Student: The target is a DUF2913 family protein from Serratia.

Target sequence: MRFPGKHHLSAQPSGVLRPGSTGHDGIAGTPYAENLFLIRWLAIAQKQKRFPRSVAIDIQWLLDRGRKHGPAGHLRQHLEYLWRSCSGNLAAQSDLFRLTYASETLKDQGWDNYVLDAKEWKSGIVPTPSQHNGFYVEKTALNAAFAQDGRHLHAVTFRVVGDADRFMHVMAEYGLCTRRQGSTSACHTIALEPA

Starting nanobody: QVQLQESGGGLVQAGGSLRLSCAAAGRTSSIYFMGWFRQAPGKEREFVGTMDLEEGTTYYADSVKGRFIISRDNAKNTVYLQMNSLKPEDTAVYYCAANTRPGAIASFYNYWGQGTQVTVSS

Predicted complex (target, then binder):
């Protein structure tokens, strides 16, 4: 299950994030525009039956809340909470779901994330995070690391600036396996490995 | 903690009506949703309907929409399920359920009543 705008992190192989809906390109949508986007996305996905029946009432509740309260309904926050909560047993979730959950947790703790193309990755230069902490991944390697059902197939390397121990700890809280590969003066290199 | 007690079940002929009650006791101010589920023999428990106690908004499964109505009496901490135009396929044990989890997940229920039998004869 994928939610628009929730995964402006490199952990989303589908590329759900849109240039106009994130701060990555220096353009941020207004709270009003984000609310309307989420309503439209939820309504289309509901009509197309993209959600499990077990969350059908949650989707309708979110739609009603976004329509009634606008941005004050905090639709993105409730949708993210639903996504973290709808799975029940964390061990039953796909590896990609757990990675996305871990990535959102790091963002809530003030981490920036960056998806780098092949040229940017090869250069070895990482963008300076807006806060102290950031993590970086190459887009093609991330997309290739997960099957369509979200199962983890191949190790993928992250570059981490800042508190690498915190990064590894949060990944472990979601049942993900990481290994420190090394450090340069610019960043730590940490592999996310299949269990 | 929250305790839930259903009442009002029984035998009714098809086309008839029945009203179930769910009385909540304990820390009732922590309840965000109160809802109804049912389980027919040999089937999984299925969602019937729920009420968002903050907004007063109700949500129903398609199979009961237009026939079942959830209402409440805040003074008595009681939620009702008015079941109209009953059909034999509505025969089940009906469970009241409450969601006390902060963050308001409409599909999550962590407190359950013991259930009340509803039997609709043809």

All structures and binding outcomes here are computed predictions, and none has been tested by experiment.

Numbering sequentially along each chain, what happens when the first round takes the binder's glycine 103 to threonine and asparagine 110 to arginine, both in CDR3?

Tutor: Predicted binding is stronger. Gly103 only grazes the target's His78 and Tyr81, whereas threonine hydrogen-bonds to target Asp58 and rests against Tyr81. Arg110 just reaches target Asp108. The binder also shifts, bringing its Pro102 against His78 and Tyr81, while its Ala106 and Ser107 lose backbone hydrogen bonds to Asp58. Threonine looks the likelier contributor, but neither replacement is isolated. Both enter the parent sequence.

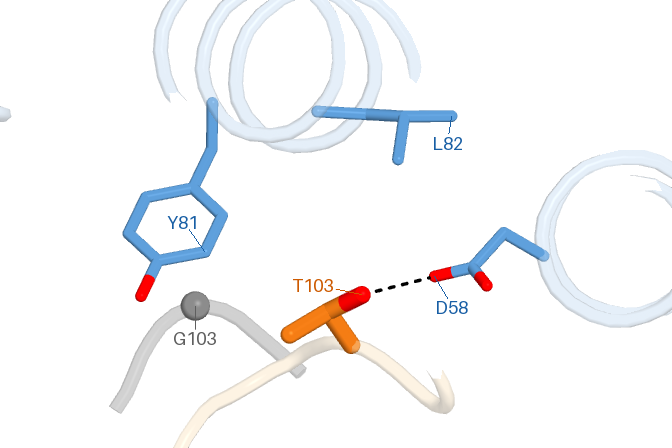
Glycine 103 to threonine near target Asp58, Tyr81 and Leu82, with the old side chain overlaid in gray, the new one in orange and target residues in blue. These views use one predicted model apiece and draw its polar contacts as dashes; the discussion ignores those that don't recur across predictions.

Student: What about glutamate 55 to aspartate with tyrosine 59 to leucine, in CDR2?

Tutor: Predicted binding is much weaker, so the parent stays. Glu55 forms a salt bridge with target Lys68 and a hydrogen bond with His69. Tyr59 lies against target Ile57, Gln60 and Trp61 and hydrogen-bonds to Asp64. The variant cannot be placed reliably, so its contacts are unknown, but aspartate has less reach and leucine has neither ring nor hydroxyl.

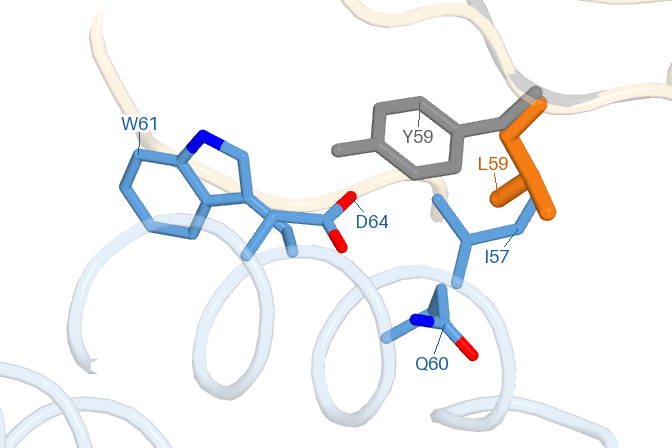
Tyrosine 59 to leucine, overlaid near target Ile57, Gln60, Trp61 and Asp64.

Student: And arginine 27 to lysine in CDR1, with arginine 101 to tyrosine in CDR3?

Tutor: This pair is predicted to be very harmful and is dropped. In the parent, Arg27 makes a salt bridge with target Asp112 and a hydrogen bond to the backbone of Trp111, while Arg101 leans on target Tyr81. Lysine keeps the charge with a different hydrogen-bonding geometry, and tyrosine removes it. Without a dependable model of the complex, either could be responsible.

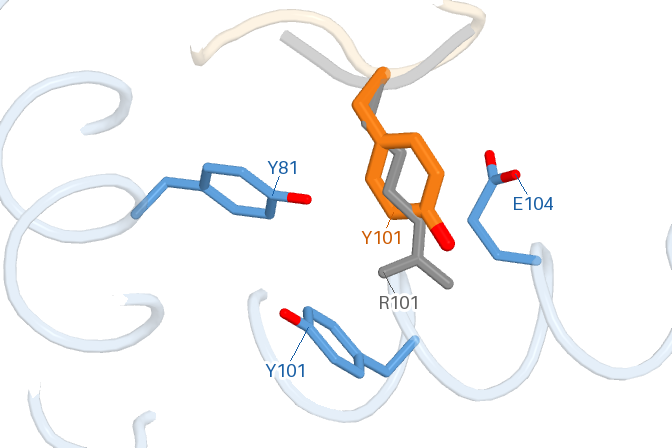
Arginine 101 to tyrosine, overlaid near target Tyr81, Tyr101 and Glu104.

Student: How does tyrosine 59 to valine fare alongside arginine 110 to histidine?

Tutor: Predicted binding falls sharply, with no trustworthy placement, and the parent is kept. Arg110 has only a glancing contact to lose, so I suspect position 59. Valine is probably too short to cover target Ile57, Gln60 and Trp61, and it cannot hydrogen-bond to Asp64.

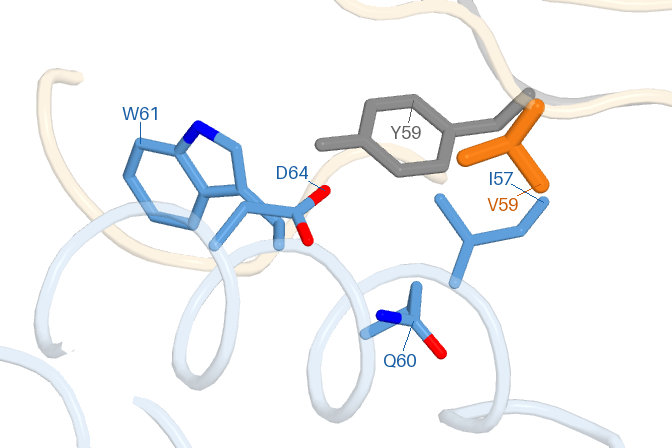
Tyrosine 59 to valine, overlaid near target Ile57, Gln60, Trp61 and Asp64.

Student: What comes of proline 102 to valine and phenylalanine 108 to leucine, in CDR3?

Tutor: The prediction is far weaker binding, so neither is retained. Pro102 nestles among target Trp61, His78 and Tyr81, and Phe108 touches target Ser85. The variant's position is uncertain. Proline restricts the backbone, so valine may loosen the loop, though this round cannot separate the replacements.

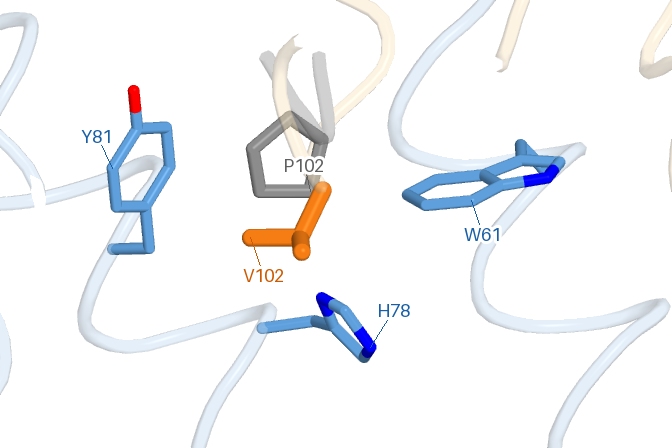
Proline 102 to valine, overlaid near target Trp61, His78 and Tyr81.

Student: What does isoleucine 105 to leucine do by itself, in the same loop?

Tutor: It is predicted to be helpful. Isoleucine contacts target Met1, Val55 and Leu82, whereas leucine contacts Leu82 and Cys86, and both keep a backbone hydrogen bond to Asp58. The binder's Arg27 also gains a hydrogen bond to the backbone of target Gly110. Leucine branches farther from the backbone, which may suit this hydrophobic patch better. It joins the parent sequence.

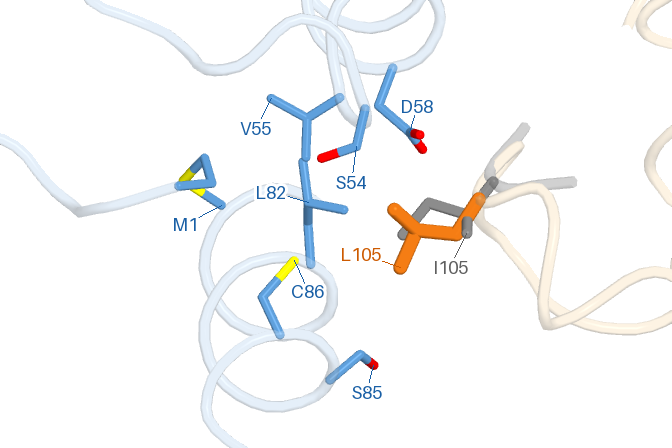
Isoleucine 105 to leucine among target residues including Val55, Asp58, Leu82 and Cys86.

Student: Suppose we combine phenylalanine 33 to tyrosine, in CDR1, with tyrosine 59 to leucine?

Tutor: Much weaker binding is predicted, and the parent stands. Both original rings lie against target Trp61, and the variant has no convincing placement. A hydroxyl at 33 might crowd that spot, but losing Tyr59 and its bond to target Asp64 could be enough on its own.

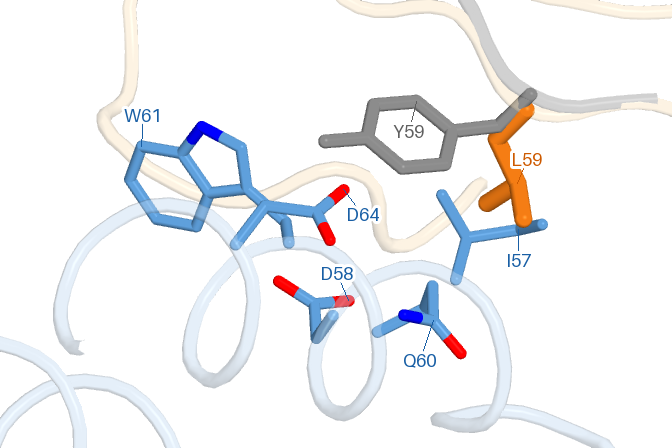
Tyrosine 59 to leucine, overlaid near target Ile57, Asp58, Gln60, Trp61 and Asp64.

Student: How about arginine 101 to glycine alone?

Tutor: Predicted binding is weaker. In the current parent, Arg101 forms salt bridges with target Glu104 and Asp108, whereas glycine merely brushes Tyr81. The binder's Pro102 and Leu105 gain some packing, but its Arg27 loses backbone hydrogen bonds to target Lys107 and Gly110. A long, positive side chain seems to suit this acidic stretch, and Arg101 stays.

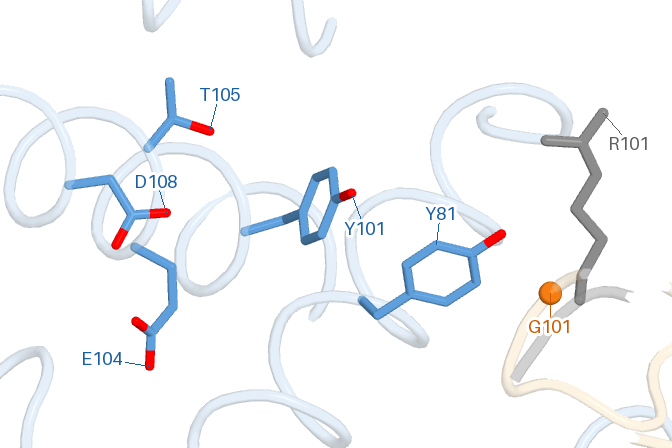
Arginine 101 to glycine near target Tyr81, Tyr101, Glu104, Thr105 and Asp108.

Student: What follows from arginine 27 to tyrosine, with asparagine 99 to threonine in CDR3?

Tutor: Binding is predicted to strengthen. Arginine's salt bridge to target Asp112 disappears, as do its bonds to the backbones of Lys107 and Trp111. Tyrosine keeps the packing and backbone hydrogen bond at Gly110, adds a hydrogen bond to Ser130 and lies against Gln131. Its ring and hydroxyl may fit these loops well. Neither residue at 99 contacts the target steadily, but an indirect effect is possible, so the credit remains shared. Both are carried forward.

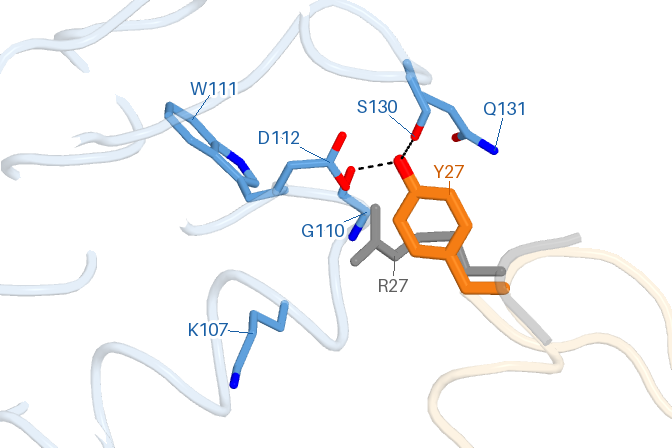
Arginine 27 to tyrosine near target Lys107, Gly110, Trp111, Asp112, Ser130 and Gln131.

Student: Back in CDR2, what about aspartate 52 to phenylalanine and tyrosine 59 to aspartate?

Tutor: They are predicted to do great harm, and both are discarded. Asp52 touches and hydrogen-bonds to target Trp61, a bond phenylalanine's side chain cannot make. Aspartate at 59 would trade the ring for a negative charge near target Asp64. Repulsion is plausible, though the complex is too uncertain to show it.

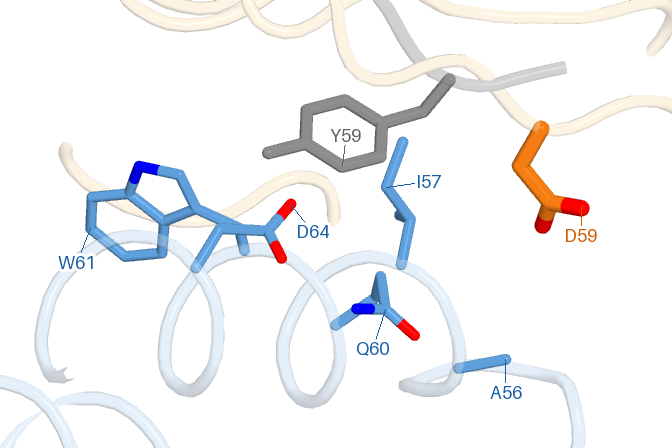
Tyrosine 59 to aspartate beside target Ala56, Ile57, Gln60, Trp61 and Asp64.

Student: And methionine 34 to valine, in CDR1, with phenylalanine 108 to alanine?

Tutor: Predicted binding is about the same, so the parent is unchanged. Neither residue at 34 has a steady target contact. Alanine gives up Phe108's contacts with target Ser85 and Tyr101, and the binder's Thr100 and Arg101 lose hydrogen bonds to target Asp108 and Thr105, respectively. The contacts do not explain why this costs so little.

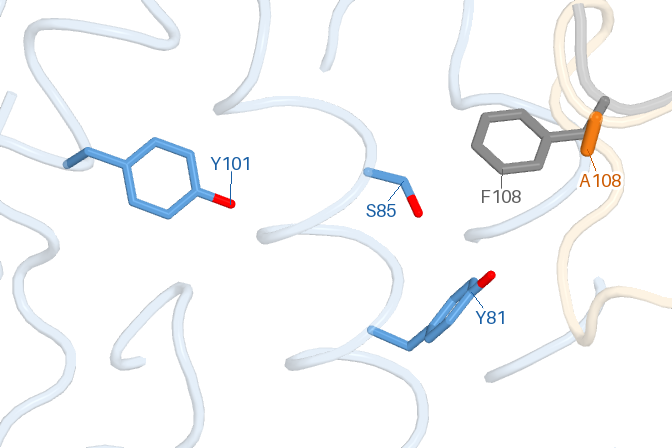
Phenylalanine 108 to alanine near target Tyr81, Ser85 and Tyr101.

Student: What does methionine 34 to valine do alone?

Tutor: It is predicted to be harmless, but offers no gain and is left out. Again, neither side chain engages the target. Valine is therefore unlikely to be masking a loss in the previous round, which suggests Phe108's ring is dispensable.

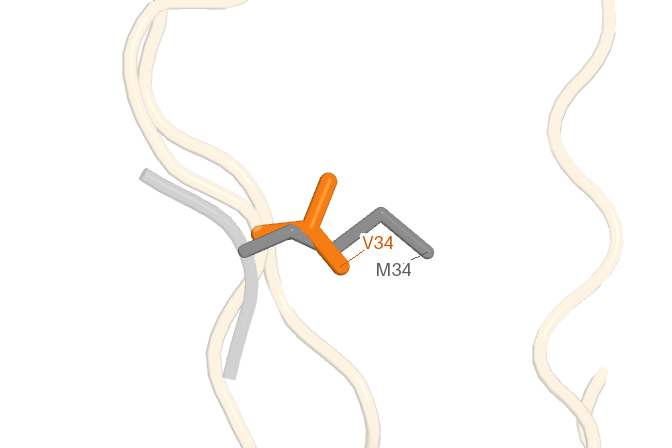
Methionine 34 to valine, with no target residue near enough to draw.

Student: What happens with threonine 57 to serine and tyrosine 59 to histidine, in CDR2?

Tutor: Predicted binding is far weaker, and the parent is retained. Serine loses only Thr57's faint contact with target Asp64. Histidine still lies against target Ile57, Gln60 and Trp61, but lacks tyrosine's hydrogen bond to Asp64. That suggests a ring alone is insufficient and the hydroxyl's reach matters, although serine may contribute.

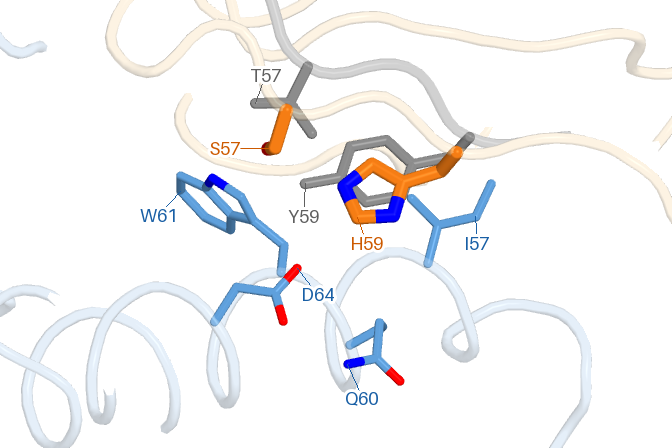
Tyrosine 59 to histidine and threonine 57 to serine, near target Ile57, Gln60, Trp61 and Asp64.

Student: How does proline 102 to tyrosine turn out?

Tutor: It is predicted to be harmful, so proline stays. Here Pro102 rests on target Tyr81, while tyrosine reaches His78 and Glu104 as well. The wider contact does not account for the loss. Proline may instead matter for loop shape, which would also fit the earlier round with valine there.

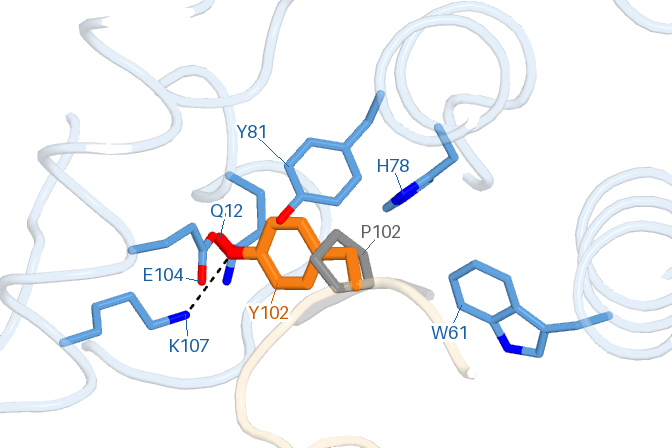
Proline 102 to tyrosine among target residues including Trp61, His78, Tyr81 and Glu104.

Student: What about threonine 50 to arginine with glutamate 55 to leucine, in CDR2?

Tutor: Predicted binding drops steeply, and neither is kept. Thr50 lightly touches target Ile57, where a bulky, charged arginine may fit poorly. Leucine cannot reproduce Glu55's salt bridge to target Lys68 or hydrogen bond to His69. With no reliable placement, both explanations remain inferences.

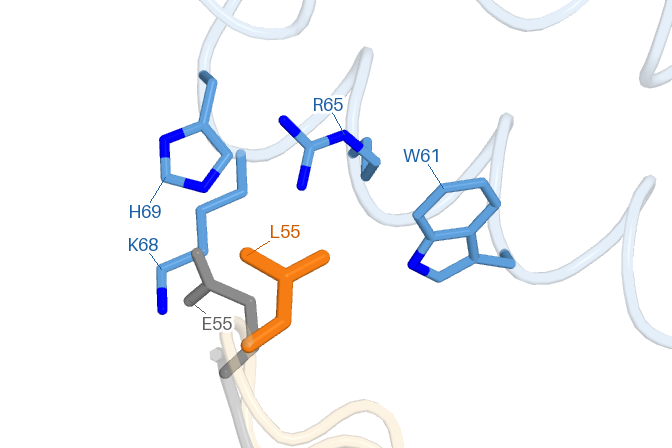
Glutamate 55 to leucine, overlaid near target Trp61, Arg65, Lys68 and His69.

Student: Which design is best overall?

Tutor: The current parent, carrying Tyr27, Thr99, Thr103, Leu105 and Arg110. Its predicted binding is much stronger than the starting nanobody's, with moderate confidence in the modeled interface.

Final sequence: QVQLQESGGGLVQAGGSLRLSCAAAGYTSSIYFMGWFRQAPGKEREFVGTMDLEEGTTYYADSVKGRFIISRDNAKNTVYLQMNSLKPEDTAVYYCAATTRPTALASFYRYWGQGTQVTVSS

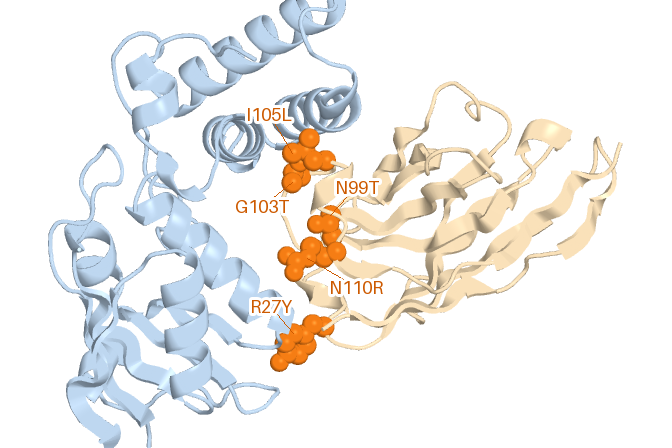
The whole final complex, with the target pale blue, the binder pale orange and side chains that differ from the start as orange spheres.

Student: So what does this target want from a binder?

Tutor: The predictions favor covering the target helix around Ile57 and Trp61 with the binder's Phe33, Phe47 and Tyr59, backed by hydrogen bonds from Asp52 to Trp61 and Tyr59 to Asp64. They favor complementary charges too: acidic side chains at binder 54 and 55 for target Arg65 and Lys68, and arginine at 101 for target Glu104 and Asp108.

In CDR3, they favor proline at 102, a small hydrogen-bonding threonine at 103 for target Asp58, and leucine at 105 for target Leu82 and Cys86. Tyrosine at 27 appears to suit the target loops around Gly110 and Ser130, while binder positions 34 and 108 tolerate the smaller residues tried in the neutral rounds.

They argue against stripping Arg101's side chain or replacing Pro102. Every variant lacking Tyr59 or Glu55 also has much weaker predicted binding, so although each carries a second replacement, both residues are best left in place.